# Minibinder designs against a DUF3284 protein

The target was the DUF3284 domain-containing protein from Ignavigranum ruoffiae.

Target sequence: MKITKTYSTTAEAYFDSILTSLRADYKRSTGKHLETNQQLTGLKYITSFGNKGTQQAEVEIVELIENQRYRAIISSNRGKQIITYDIDSLSPNQIRVNYEEIVEQTDFFTKWNYKLLSILFRKSLQKKMEAQLDFIFNKI

Starting binder sequence: MSETVEELAERAIDILKSGGPNAAKDVFEVLEEWIDNLPPDDPDDFSPYDQFSPLNILADINEVVIAAFEYLASQ

All structures and binding outcomes here were predicted computationally, and none has been measured.

## 1. A59L and D60A

With A59L and D60A, predicted affinity fell sharply below the reference, the best design so far and initially the starting sequence. Binder Ala59, in helix 3, had fitted against target Arg78, Phe108 and Phe109, whereas leucine reached only Arg78. Removing binder Asp60 ended its salt bridge to that arginine, and the pose shifted. Leucine may have been too bulky, but the edits were not tested separately. Neither was kept.

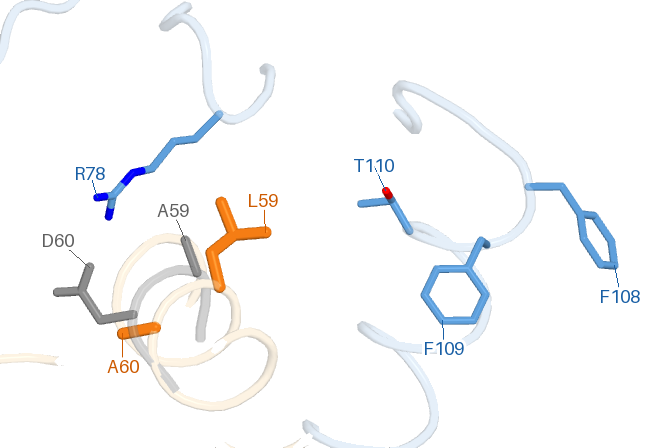
A59L and D60A near target Arg78, Phe108 and Phe109, with old side chains gray, new ones orange and target residues blue. The close-ups each come from a single predicted structure, whose polar contacts are dashed; only those that persist from model to model count as bonds in the text.

## 2. G20S, F46Y, Q51R and D60Q

Predicted binding improved with G20S, F46Y, Q51R and D60Q. In the binder's loop before helix 3, Phe46 had lain against target Gln132 and Phe135; Tyr46 instead met target Arg28 through packing and a backbone hydrogen bond. Binder Ser20 made no lasting contact, Arg51 grazed target Lys128, and Gln60 only brushed target Arg78, suggesting that the old salt bridge was dispensable. No single edit could be credited, and all four entered the new reference.

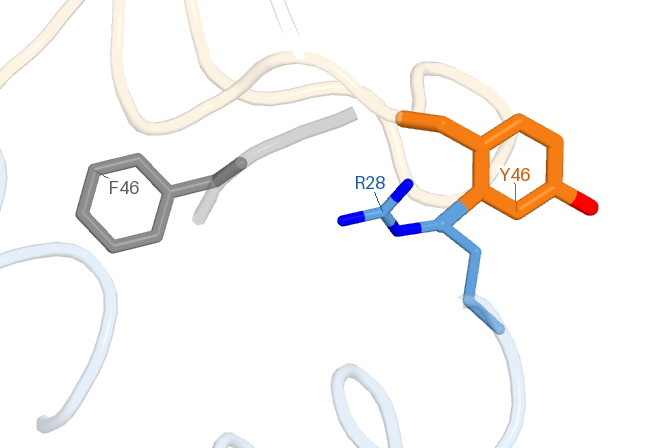
F46Y beside target Arg28, with the old binder laid onto the new pose.

## 3. F28L, L55M, L58V and E63I

The binder with F28L, L55M, L58V and E63I was expected to bind far less avidly than the reference. In helix 2, Leu28 barely reached target Phe121, where phenylalanine had covered it and Leu120. In helix 3, Met55 lost the backbone hydrogen bond to target Glu101, Val58 lost target Ser118, Phe121 and Leu125, and Ile63 gave up a marginal contact. The pose shifted, plausibly because shorter side chains underfilled the hydrophobic surface.

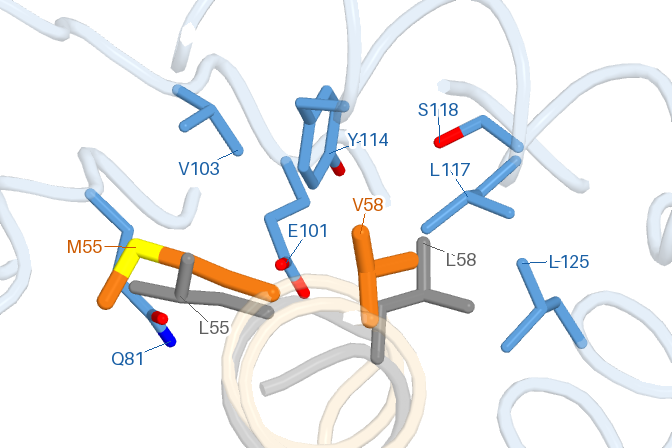
L55M and L58V among target Glu101, Val103, Tyr114, Leu117 and Leu125.

## 4. D36R and R51G

The prediction for D36R with R51G was a loss of binding. Binder Asp36, in helix 2, had hydrogen-bonded to target Ser124 and, through backbone, Lys128. Arginine held neither bond, perhaps repelled by the nearby target lysines. Gly51 only skimmed target Phe49, and in the shifted pose binder Phe52 left target Ala131 and Gln132.

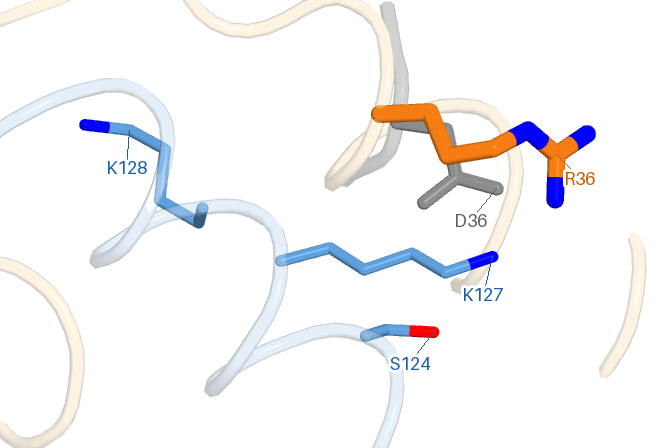
D36R near target Ser124, Lys127 and Lys128.

## 5. F28S, I35V, Y49I and N56A

Against the reference, the design with F28S, I35V, Y49I and N56A was predicted to bind far more weakly. No reliable pose emerged, so its contacts were unknown. Binder Phe28 and Ile35 had covered target Phe121, while binder Tyr49 and Asn56 had met target Phe49, with Asn56 also bonding to target Arg78. Shrinking all four probably removed too much contact surface.

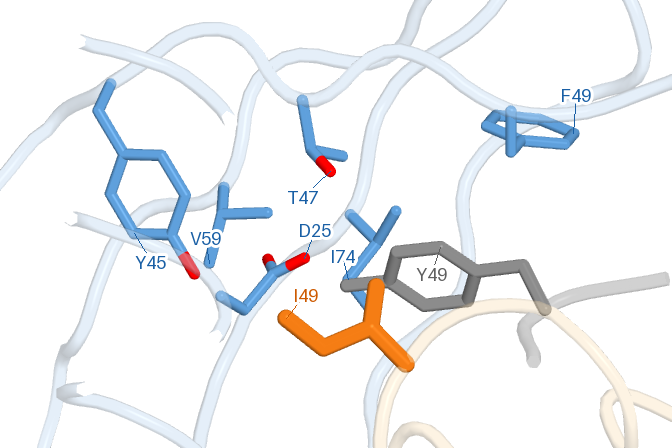
Y49I near target Thr47, Phe49 and Ile74, with the variant laid onto the earlier design's pose.

## 6. I35Y, D36G, Y46E and Y49N

Carrying I35Y, D36G, Y46E and Y49N, the binder was predicted to engage the target much less readily. It too could not be placed with confidence. The edits replaced the binder's aromatic rings at target Arg28 and Phe49 with polar groups, added bulk where Ile35 had met target Phe121, and put a flexible glycine in helix 2. Any of these could have contributed.

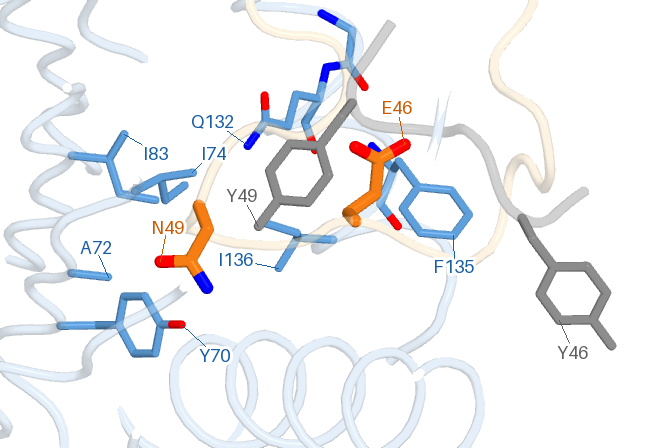
Y49N and Y46E with target Tyr70, Ile74, Gln132 and Phe135, the variant laid onto the earlier design's pose.

## 7. A59K and E63Q

With A59K and E63Q, computed affinity decreased steeply. Binder position 59 moved from target Arg78 to Tyr114, while Gln63 brushed Arg78 much as glutamate had. The pose shifted, and binder Ser53 lost its hydrogen bond to target Gln81. A long, positive side chain probably fitted poorly beside the arginine, though E63Q also removed a favorable charge nearby.

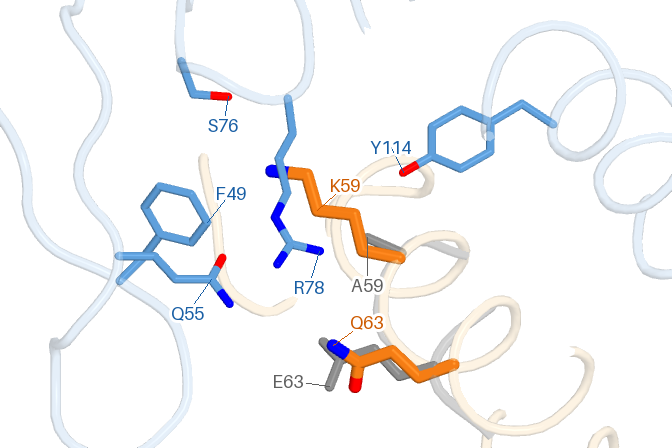
A59K and E63Q near target Arg78 and Tyr114.

## 8. Y46L, R51Q, S53T and P54I

Modelled binding worsened with Y46L, R51Q, S53T and P54I. Binder Leu46 scarcely reached target Arg28, Gln51 made no lasting contact, and Thr53 rested against target Gln81 without serine's hydrogen bond. Ile54 kept proline's contacts and added target Met1 and a backbone bond to Glu101, but binder Leu58 lost target Phe121. Replacing proline may also have loosened the start of helix 3.

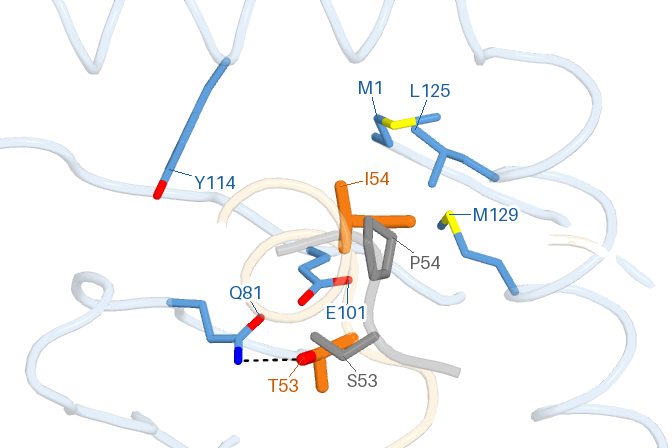
P54I and S53T among target Met1, Gln81, Glu101, Leu125 and Met129.

## 9. S2P and S47E

The binder with S2P and S47E was expected to bind more avidly than the reference. Neither new residue held a target contact, and Ser47 had only grazed target Phe49. Elsewhere, binder Leu38 packed against target Lys128, Pro40 met target Phe135, and Asp41 gained a backbone hydrogen bond to target Gln132, while some backbone bonds to Lys128 disappeared. The benefit may have come indirectly from a rearranged loop. This design became the reference.

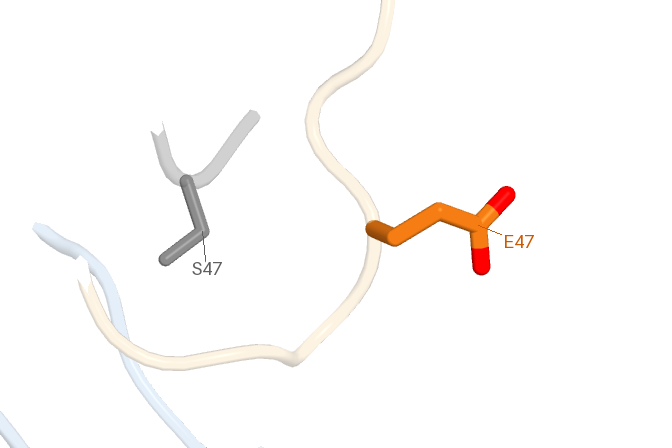
S47E, with the old binder laid onto the new pose and no target residue close enough to be drawn.

## 10. E32D and L55T

For E32D with L55T, the prediction was a large loss of binding. Binder Asp32 stayed on target Phe121 and added a hydrogen bond to Ser124. Thr55 hydrogen-bonded to target Glu101 but gave up leucine's packing against Arg78, Gly79, Phe109 and Tyr114. The new polar bonds apparently could not replace a buried hydrophobic side chain.

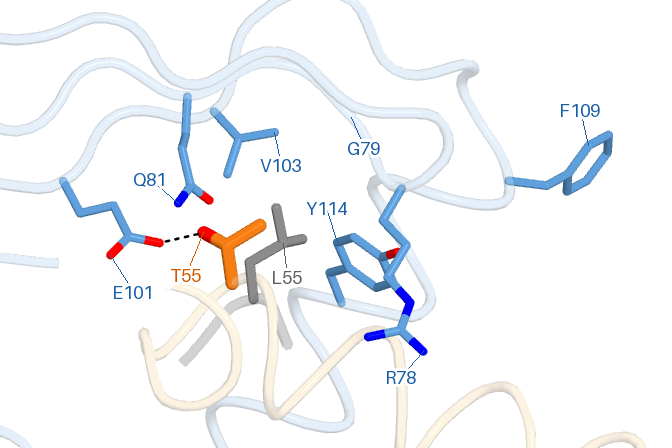
L55T among target Gln81, Glu101, Phe109 and Tyr114.

## 11. L31Y, D36S, D42I and Y46D

Compared with the reference, the design with L31Y, D36S, D42I and Y46D was predicted to bind much more weakly. It yielded no trustworthy pose. Binder Leu31 had packed against target Phe121 and Asp42 against target Phe135, whereas Asp36 and Tyr46 had become peripheral. Crowding by tyrosine in helix 2 or a disturbed loop were possible causes.

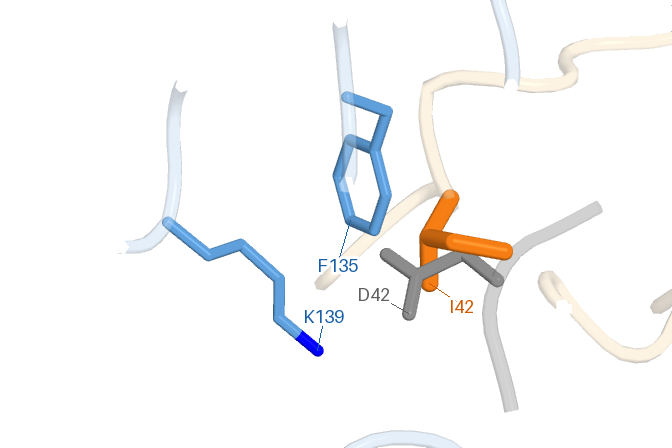
D42I near target Phe135 and Lys139.

## 12. F28Y, L31M, D41E and P48G

With F28Y, L31M, D41E and P48G, the binder was predicted to engage the target about as readily as before. Binder Tyr28 and Met31 preserved the packing against target Phe121, and Tyr28 added a hydrogen bond to the backbone of target Leu120. Glu41 retained the bond to target Gln132, and Gly48 paired with the backbone of target Asn51. Conserving aromatic, hydrophobic and acidic character seemed tolerated, but the reference stood.

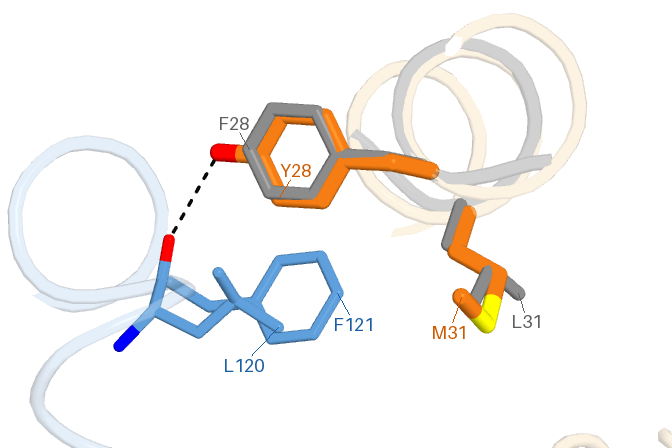
F28Y and L31M against target Leu120 and Phe121.

## 13. P39D and D41N

Predicted affinity dropped heavily with P39D and D41N. Both binder positions lost their backbone hydrogen bonds, to target Lys128 and Gln132 respectively. The pose shifted, and binder Asp42 and Pro43 lost packing against target Phe135, Ser21 and Ala24. Proline's rigidity or the charge at 41 may have been holding this loop in shape.

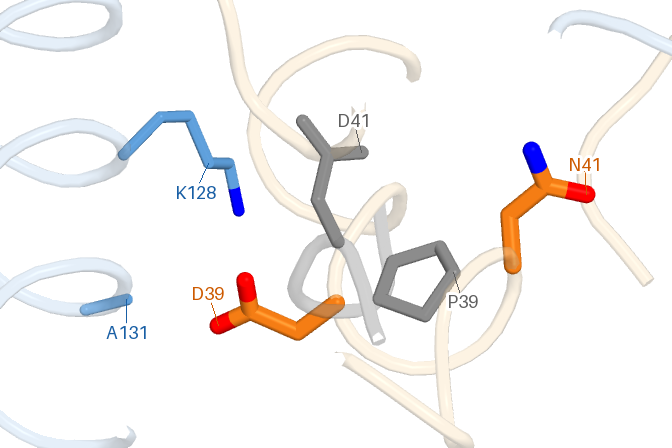
D41N and P39D near target Lys128 and Ala131, with the old binder laid onto the new pose.

## 14. D41H, R51L, S53Y and A59F

Computed binding worsened greatly with D41H, R51L, S53Y and A59F. In the reference, binder Arg51 now formed a salt bridge with target Asp25 and a hydrogen bond with Thr47; leucine instead lay among target Ile18, Leu22 and Tyr70. Binder His41 and Tyr53 lost the bonds to target Gln132 and Gln81, and Phe59 left target Phe108 and Phe109. The added bulk probably forced the accompanying shift in pose.

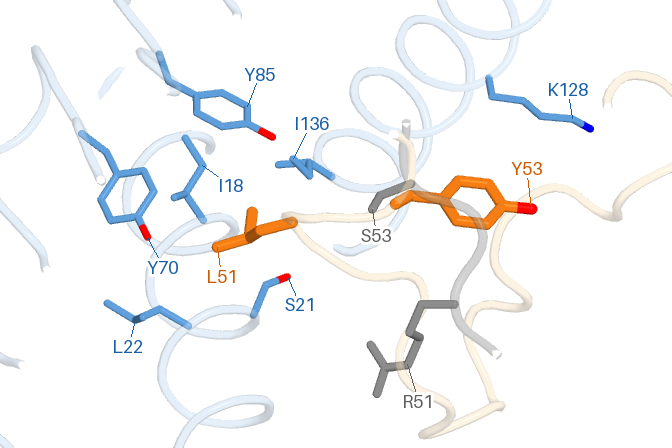
R51L and S53Y with target Ile18, Leu22, Tyr70 and Lys128, the old binder laid onto the new pose.

## 15. P48L and L58S

The binder with P48L and L58S was expected to bind far less avidly. Position 48 lost only a glancing contact, but binder Leu58 had sat among target Phe109, Tyr114, Leu117, Ser118 and Leu125. Serine instead met target Glu101, Met129 and Gln132 in a different pose. Losing a central hydrophobic anchor was the likelier cause.

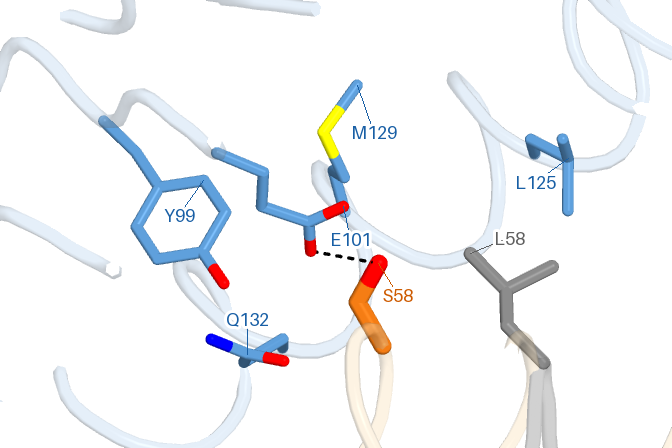
L58S with target Glu101, Leu125, Met129 and Gln132, the old binder laid onto the new pose.

## 16. E32A and L38F

E32A with L38F gave a large predicted loss of binding. Binder Ala32 still touched target Phe121 and Phe38 still met target Lys128, so local contacts explained little. The pose shifted, however, and binder Pro40, Asp41 and Asp42 lost their hold on target Gln132 and Phe135. The larger ring may have displaced the loop.

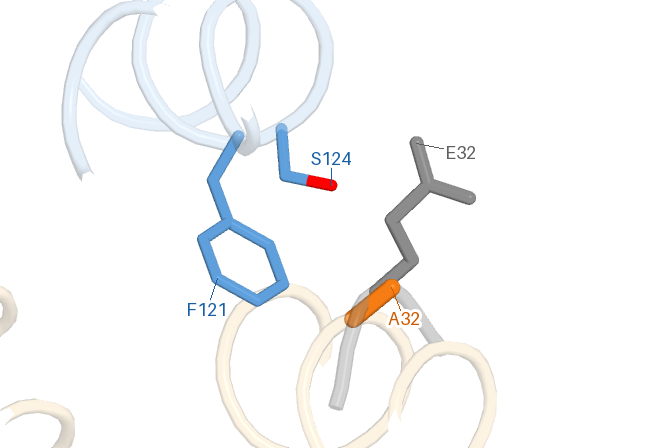
E32A near target Phe121 and Ser124.

## 17. E32Q, P43V, A59K and I61F

Beside the reference, the design with E32Q, P43V, A59K and I61F was predicted to bind far more weakly. Binder Gln32 and Phe61 kept their packing, and Gln32 added a hydrogen bond to target Ser124. Val43 lost proline's contacts with target Ser21, Ala24 and Asp25, while Lys59 traded target Phe108 and Phe109 for Tyr114. The pose shifted, as with earlier enlargements of Ala59.

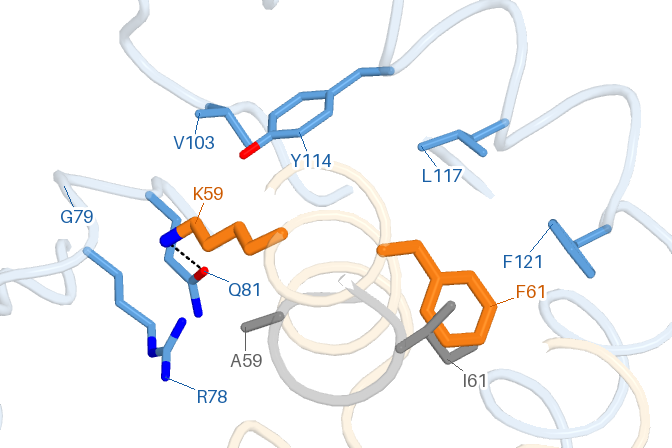
A59K and I61F near target Arg78, Tyr114, Leu117 and Phe121.

## 18. I35K, R51Q, I57T and A59E

Bearing I35K, R51Q, I57T and A59E, the binder was predicted to engage the target far less readily. No dependable pose was found. Binder Ile35, Ile57 and Ala59 had packed against target Phe121, Leu125 and Phe109 respectively, and Gln51 could not replace the salt bridge to target Asp25. Polar groups were probably costly on these hydrophobic surfaces.

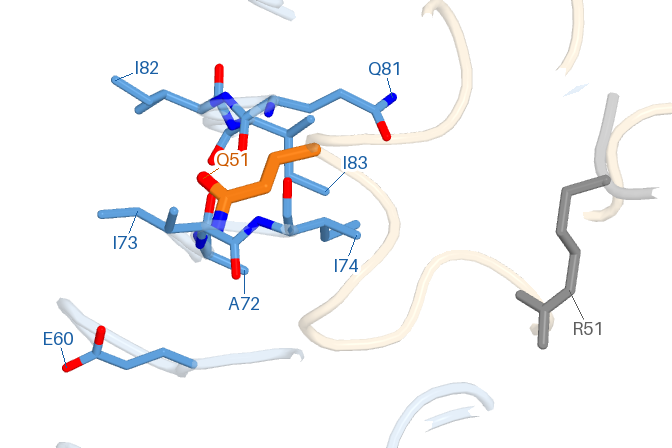
R51Q near target Ile74, Gln81 and Ile83, with the variant laid onto the earlier design's pose.

## The best design and what the target wanted

Design 9 was best overall. It carried S2P, G20S, F46Y, S47E, Q51R and D60Q, had a confidently modelled interface, and was predicted to bind better than the start.

Final binder sequence: MPETVEELAERAIDILKSGSPNAAKDVFEVLEEWIDNLPPDDPDDYEPYDRFSPLNILAQINEVVIAAFEYLASQ

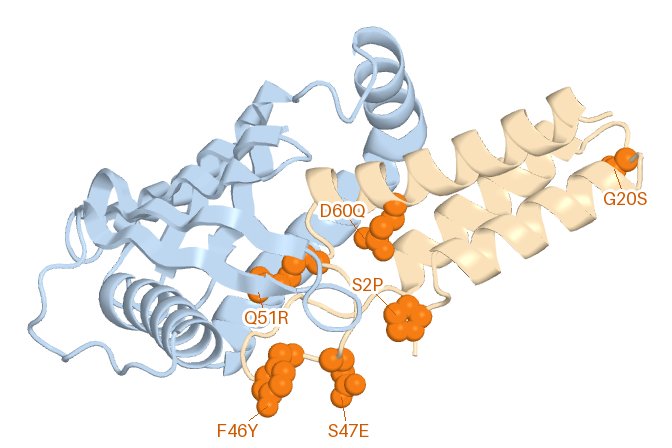
The final complex, with the target pale blue, the binder pale orange and side chains that differ from the start as orange spheres.

The predictions favored a hydrophobic core on binder helix 3: leucines at 55 and 58 against target Phe109 and Tyr114, flanked by Pro54, Ile57 and Ile61, with a small alanine at 59 beside target Arg78 and Phe108. Helix 2 covered target Phe121 with an aromatic ring at 28, leucine or methionine at 31, Glu32 and Ile35.

In the binder's loop, they favored prolines at 39 and 43, an acidic residue at 41, Arg51 paired with target Asp25, and Ser53 bonded to target Gln81. An acid at binder position 60 was not required.

The changes to avoid were enlarging binder Ala59, putting smaller or polar residues at the hydrophobic anchors, and trading packing for extra hydrogen bonds. Every design combined edits, so these preferences remained inferences from recurring patterns.